Designing a minibinder against Ruminococcus acylphosphatase

Target, acylphosphatase from Ruminococcus: MLTKRKKVRKYIRFYGQVQAVGFRWRTMQAAQLYGATGWVRNEYDDSVSMEIQGTERQIDDVIAALDRGSYIVIERMEVKQLEPVEDENGFRVKYH

Starting binder: SLARQIEEAKDFLDQLVEVRQEVAEELEEAIEEGASKQKIKNLRHDLRNVEDDYAYVEEQLEEVIEEYEEEEEENQ

Computed backbone of the complex, before any changes:
């Protein structure tokens, strides 16, 4: 029997050269391309936080796209699994 | 498609104009009210983030428009 692809939700905190380098725009574009939903936000400690929902492949593809971005240097990621949410559409940039 | 990318960039830039206005007003109010130094620092950071996003996306939009116009010339 074929297994259905499972959607997961992750909180990810990115550290490195991740602010002022187009990170949030690139995340939104990649998420739309690969079909992931969620949000991304700059934090006051110069890190970037994200919640992203999709299959593991969709999420991995988004992260890979970010890692290829010019001037983006991801030095460390902190990842937590979250419970998926229902009826989430799109991916957006959040501001405080 | 390139046309879709252009539309998405323009929509995001329009959104950023609104966000910038809101953050700038919030910052002005915080200063008038004598809010904490940390709150004012955070609002200035928020304003810079919006301005940085705007500048980045504006440059990306210019590049996509040039690419789109090249495609239209090749199809004439």

All structures here were computed, and every statement about binding rests on a prediction for the modelled interface, with nothing measured.

1. The first mutant was E8A+D46Y+N49D+D53E. In the starting binder, E8 grazed target W25, Q29 and Q32, while D46 hydrogen-bonded to target Y44 and lay against H96. Binder N49 hydrogen-bonded to target R24 and N42, and binder D53 made a salt bridge to target R24 and a hydrogen bond to Y95. Predicted affinity was far lower, and the start was retained. No reliable complex emerged, but disturbing several polar contacts on helix 2 at once was a plausible cause.

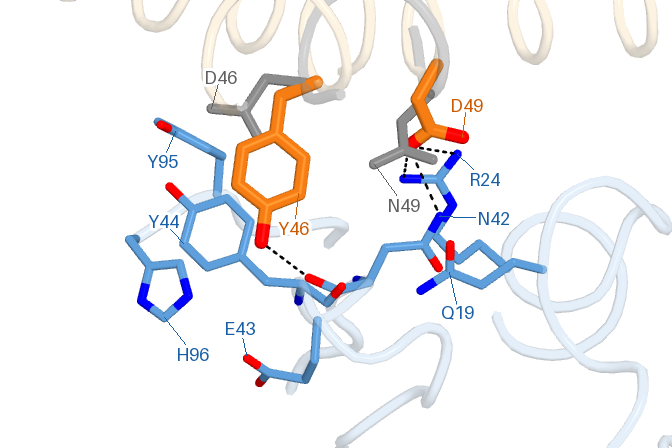
D46Y and N49D near target R24, N42, Y44 and H96, with old side chains gray, new ones orange and target residues blue. The close-ups each come from a single predicted structure, whose polar contacts are dashed; the text follows the consensus of the predictions, so the two can differ.

2. In E8L+Q15E+H45F, the binder gave up E8, with its light contacts, Q15, which had no lasting partner, and H45, which hydrogen-bonded to target Q19 and rested on Y44. Computed binding went up, making this the best design so far. L8 nestled against target W25, M28, Q29 and Q32, F45 spread across target N42, E43 and Y44, and E15 only brushed target V93. Binder D46 gained a hydrogen bond to target H96, while those to target Q19, R26 and the R24 backbone contact were lost. Better nonpolar coverage probably outweighed these losses, though no swap was tested alone.

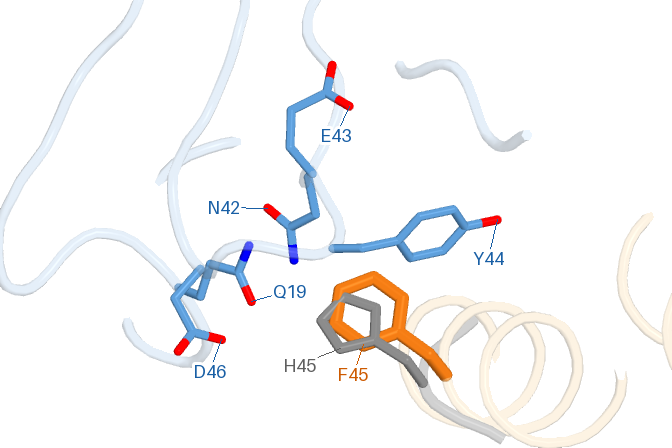
H45F beside target Q19, N42, E43 and Y44.

3. Q5E+L8K+E15N+L16F altered helix 1. Binder Q5 had hydrogen-bonded to target Q29, L8 had covered the patch from target W25 to Q32, and E15 and L16 had touched target V93 and Y95, respectively. The swaps were expected to reduce affinity sharply and were dropped. E5 and N15 found no partner, K8 merely skimmed target Q32, and F16 lay against target M28 and V93 instead of Y95. Charged groups probably suited the partly nonpolar face of the target helix poorly.

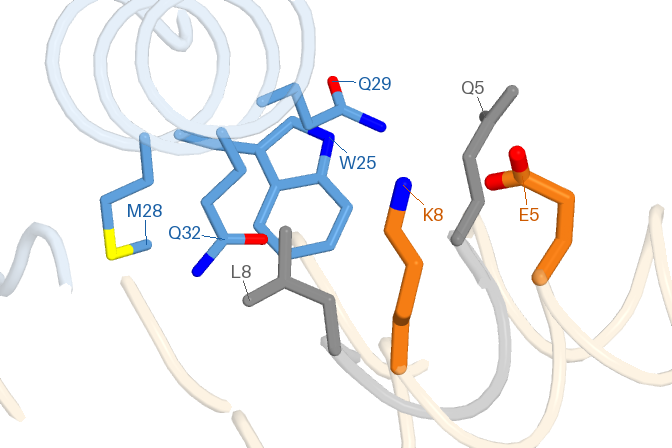
L8K and Q5E with target W25, M28, Q29 and Q32.

4. Next came A9L+F45N+Y56D. Binder A9 had sat against target W25, F45 against target N42, E43 and Y44, and Y56 against target G22 and W25. Computed binding fell steeply, so the mutant was discarded. The model could not place it with confidence. Replacing two aromatic rings with small polar groups may have removed too much contact surface.

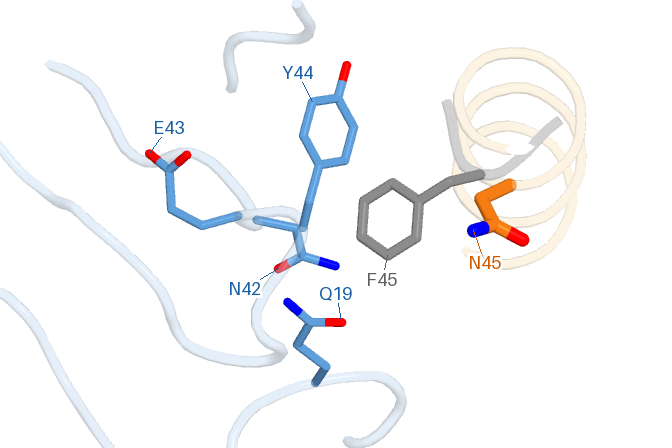
F45N, laid onto the earlier design's pose, near target Q19, N42, E43 and Y44.

5. L8I+F12E+E15L+N49R replaced binder L8 and F12, which shared target W25 and M28, and E15, which joined F12 at target V93. Binder N49 had hydrogen-bonded to target N42 and touched Y95. Predicted affinity was much lower, and nothing was kept. Without a dependable structure, the suspects were chemical ones: E12 would put a charge on a hydrophobic patch, and R49 could repel target R24.

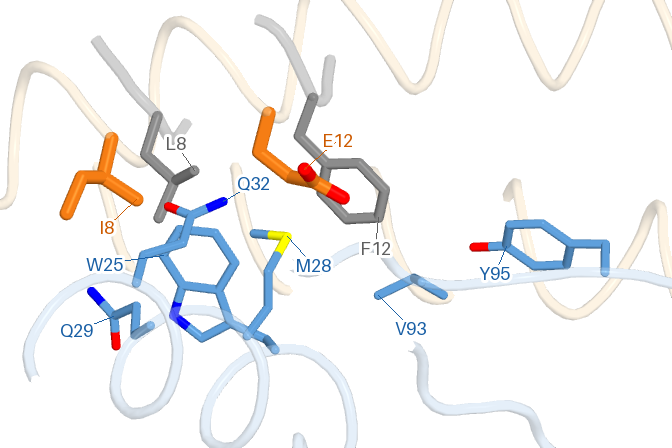
L8I and F12E with target W25, M28, Q29, Q32, V93 and Y95.

6. Before N42A+N49L+Q60L, binder N42 leaned on target Y44, binder N49 hydrogen-bonded to the target's own N42, and binder Q60 just reached target W25. This set was expected to hurt binding badly and was set aside. Its placement was uncertain. Leucine cannot make the side-chain hydrogen bond that N49 supplied, which may have contributed.

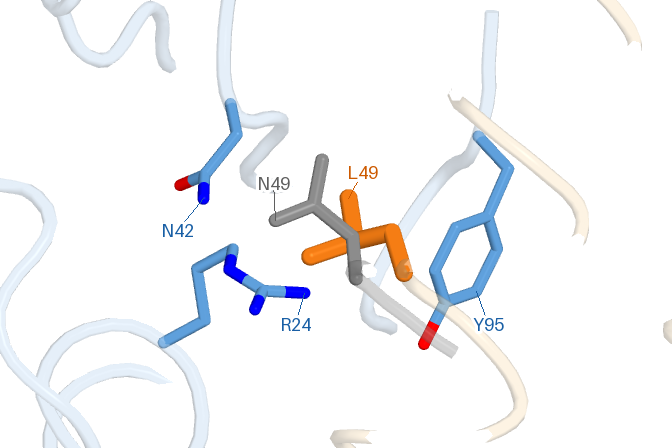
N49L among target R24, N42 and Y95.

7. R4Y+N42Y+D53Y+Y56L changed binder R4, which lay against target Q32, binder N42 at target Y44, and binder Y56 at target G22 and W25. It also replaced binder D53, the partner of target R24 and Y95. Computed binding went far down, leaving the best design so far unchanged. No trustworthy arrangement was found. Tyrosine at 53 could not form the salt bridge, a likely cost alongside the loss of the ring at 56.

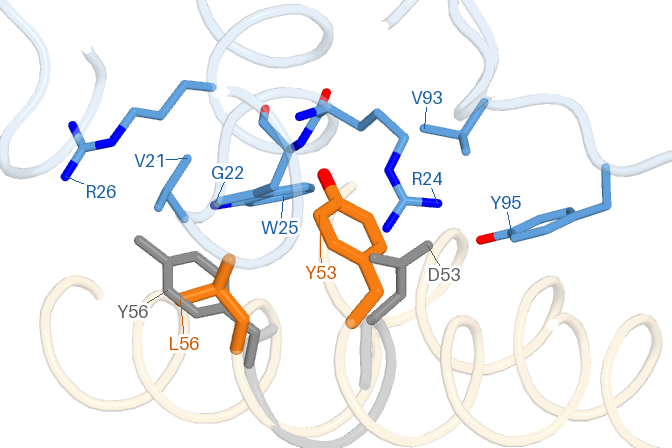
D53Y and Y56L, laid onto the earlier design's pose, near target G22, R24, W25 and Y95.

8. The mutant R4Q+A9V+L16K replaced binder residues that touched target Q32, W25 and Y95, respectively. Predicted affinity was lower, and it was not adopted. V9 and K16 kept their predecessors' partners, but Q4 had none, and the unchanged binder L8 lost target W25, Q29 and Q32. The larger residue at 9 may have nudged helix 1 away from the target.

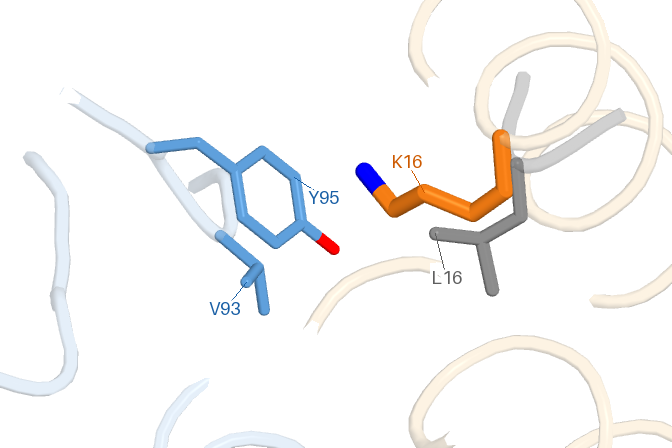
L16K beside target V93 and Y95.

9. A9M+L16R+V50L enlarged binder A9, against target W25, and binder L16 and V50, both against target Y95. The combination was expected to reduce affinity and was not carried forward. All three kept their partners, and new hydrogen bonds joined R16 to target Y95 and binder N42 to target Y44. Yet binder L8 lost the same contacts as in the previous mutant. That fitted the idea that position 9 had little spare room, although both mutants also put a positive charge at 16.

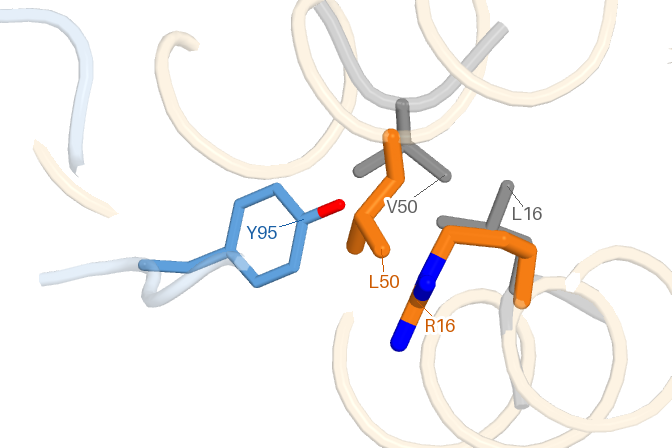
L16R and V50L around target Y95.

10. Of the binder residues changed in R4A+E25G+A30V+V64T, only R4 had a consistent contact, with target Q32. These swaps were expected to enhance affinity, and the mutant became the best design so far. A4 only grazed target Q32, and G25, V30 and T64 stayed clear of the interface. Binder D46 settled against target H96 and lost its hydrogen bond to target Y44. These contacts did not explain the gain.

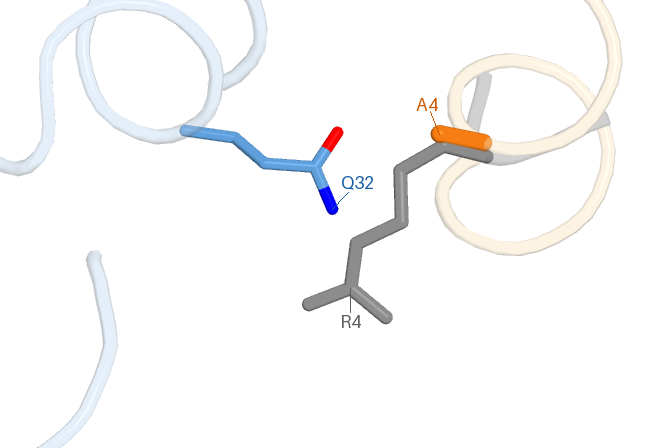
R4A next to target Q32.

11. L8V+N49D+V50I acted on binder L8, at target W25, M28, Q29 and Q32, and on binder N49 and V50, both at target Y95. Binder N49 also hydrogen-bonded to target N42. Computed binding went down, so the previous design stood. D49 kept that hydrogen bond and added a salt bridge to target R24, while I50 stayed on target Y95. However, V8 only brushed target W25 and Q32, and binder Q5 lost its bond to target Q29. Valine was probably too short to cover leucine's patch.

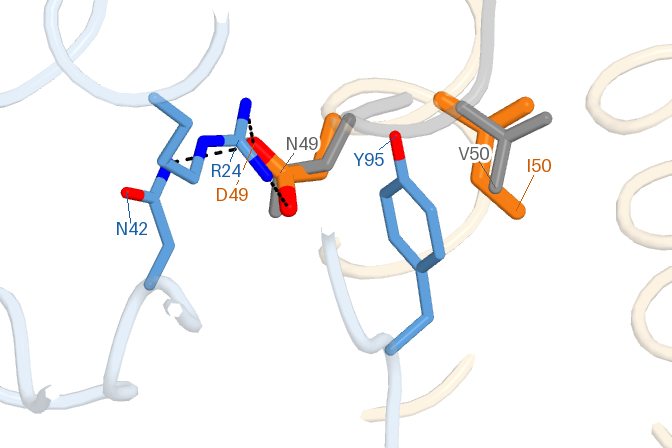
N49D and V50I with target R24, N42 and Y95.

12. In L8Q+F12L+N42A, the outgoing binder residues were L8 and F12, which together spanned target W25, M28, Q29, Q32 and V93, and N42, against target Y44. Predicted affinity dropped heavily, and the swaps were rejected. Q8 kept only a faint contact with target Q32, L12 no longer reached target V93, and A42 hardly met target Y44. Binder A9 also left target W25. Thinner hydrophobic packing along helix 1 was the likely cause.

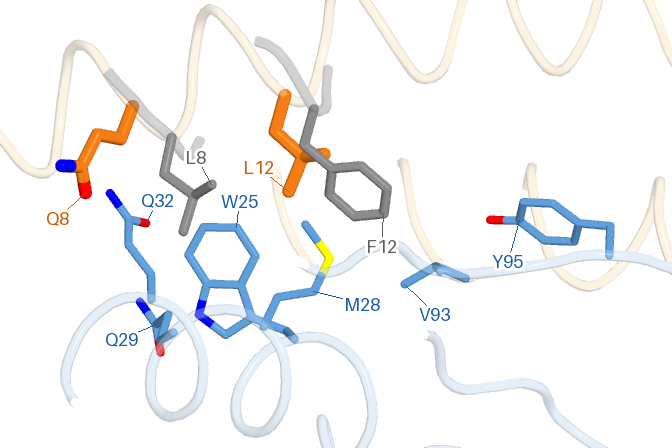
F12L and L8Q facing target W25, M28, Q29, Q32 and V93.

13. Q5D+L8E+V57I replaced binder Q5, hydrogen-bonded to target Q29, L8, on the surrounding patch, and V57, against target W25. The result was a much lower predicted affinity, and the mutant was dropped. I57 still met target W25, but D5 lost its partner and E8 only skimmed target Q29 and Q32. Returning to glutamate at 8 supported the inference that leucine had contributed to the gain in the second mutant.

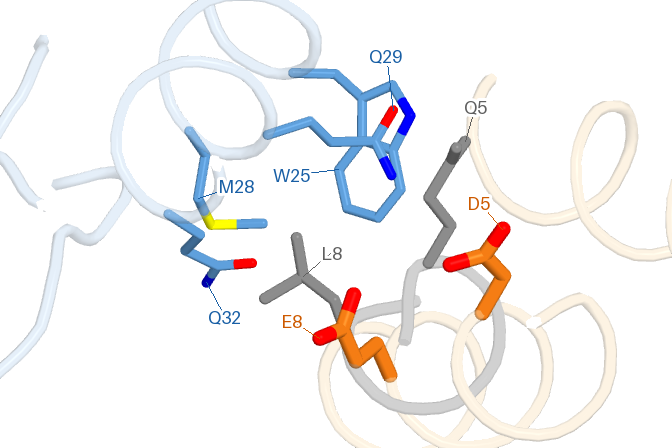
L8E and Q5D near target W25, M28, Q29 and Q32.

14. Q5I+F45E+V50L+Q60H involved binder Q5, bonded to target Q29, and F45, across target N42, E43 and Y44. Binder V50 had rested on target Y95, and Q60 had lightly touched target W25. The set was expected to hurt considerably and was not kept. I5 touched target Q29 without a hydrogen bond, H60 bonded to it and met target W25, and L50 stayed on target Y95. E45 retained only target Y44 and came close to the target's D46. Repulsion between these acids probably compounded the loss of the ring.

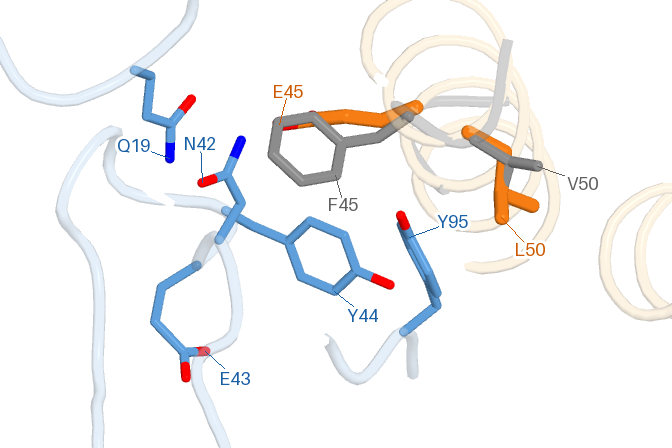
F45E and V50L with target N42, E43, Y44 and Y95.

15. With L8Y+N49E+Y56D, the binder exchanged L8 on the target helix, N49 at target N42 and Y95, and Y56 at target G22 and W25. Computed binding declined sharply, and the best design so far stayed. Y8 kept most of leucine's contacts and hydrogen-bonded to the backbone of target M28, while E49 added a salt bridge to target R24. D56, however, had no stable contact, and binder Q5 lost its bond to target Q29. The new polar bonds apparently could not offset these losses, and the other mutants lacking Y56 had also fared very poorly.

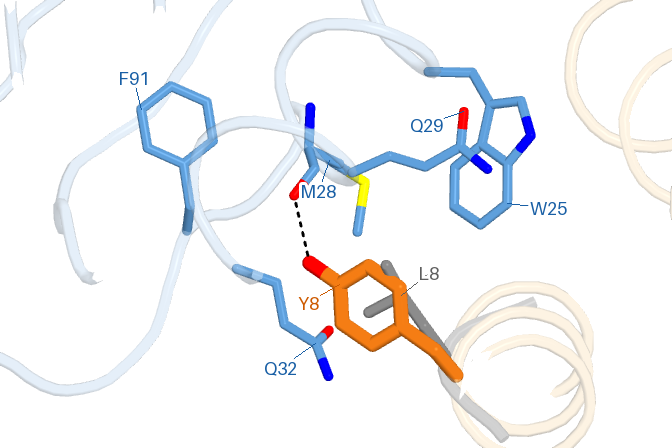
L8Y with target W25, M28, Q29, Q32 and F91.

16. L8Y+F12L+V57L changed binder L8, F12 and V57, all of which lay against target W25, with L8 and F12 also meeting M28. The swaps were expected to reduce affinity greatly and were discarded. L57 held on to target W25, but Y8 only grazed target M28 and Q32, and L12 only grazed target W25 and M28. Binder Q5 and A9 lost their contacts too. Since Y8 had packed well when F12 was present, the phenylalanine may have helped seat helix 1.

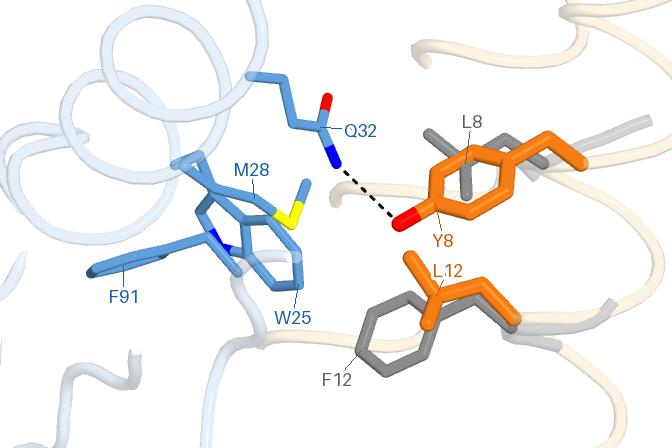
L8Y and F12L, with the old binder laid onto the new pose, near target W25, M28, Q32 and F91.

The best design overall was the tenth mutant, which carried R4A+E8L+Q15E+E25G+A30V+H45F+V64T relative to the start. Its predicted affinity was higher than the starting binder's, and its interface was modelled with confidence.

Final binder: SLAAQIELAKDFLDELVEVRQEVAGELEEVIEEGASKQKIKNLRFDLRNVEDDYAYVEEQLEETIEEYEEEEEENQ

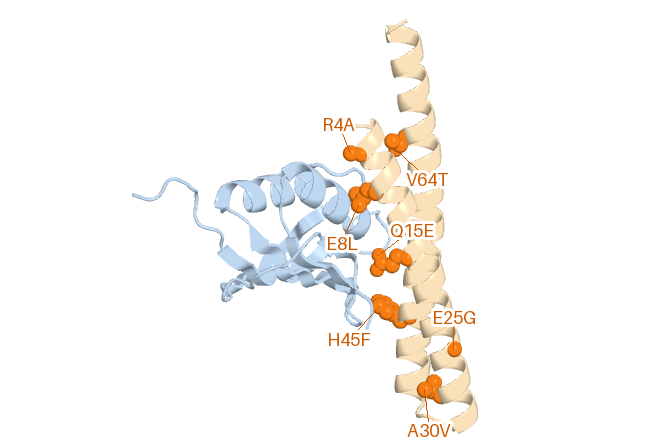
The final complex, with the target pale blue, the binder pale orange and side chains that differ from the start as orange spheres.

Because swaps always came in groups, preferences at single positions remained inferences. Around target W25 and M28, the predictions favored close hydrophobic packing: leucine at binder position 8, a small alanine at 9, phenylalanine at 12, tyrosine at 56 and valine at 57, with binder Q5 hydrogen-bonding to target Q29. Target Y95 was covered by the aliphatic binder residues L16, V19 and V50, and the target's N42, E43 and Y44 by binder F45. The favored polar contacts ran from binder D53 to target R24 and Y95, binder N49 to target N42, and binder D46 to target H96.

The predictions argued against polar or shorter residues at binder position 8, extra bulk at 9, positive charge at 16, loss of the rings at 12 and 56, and an acid at 45 near target D46. Added hydrogen bonds and salt bridges did not rescue predicted affinity when hydrophobic packing was given up.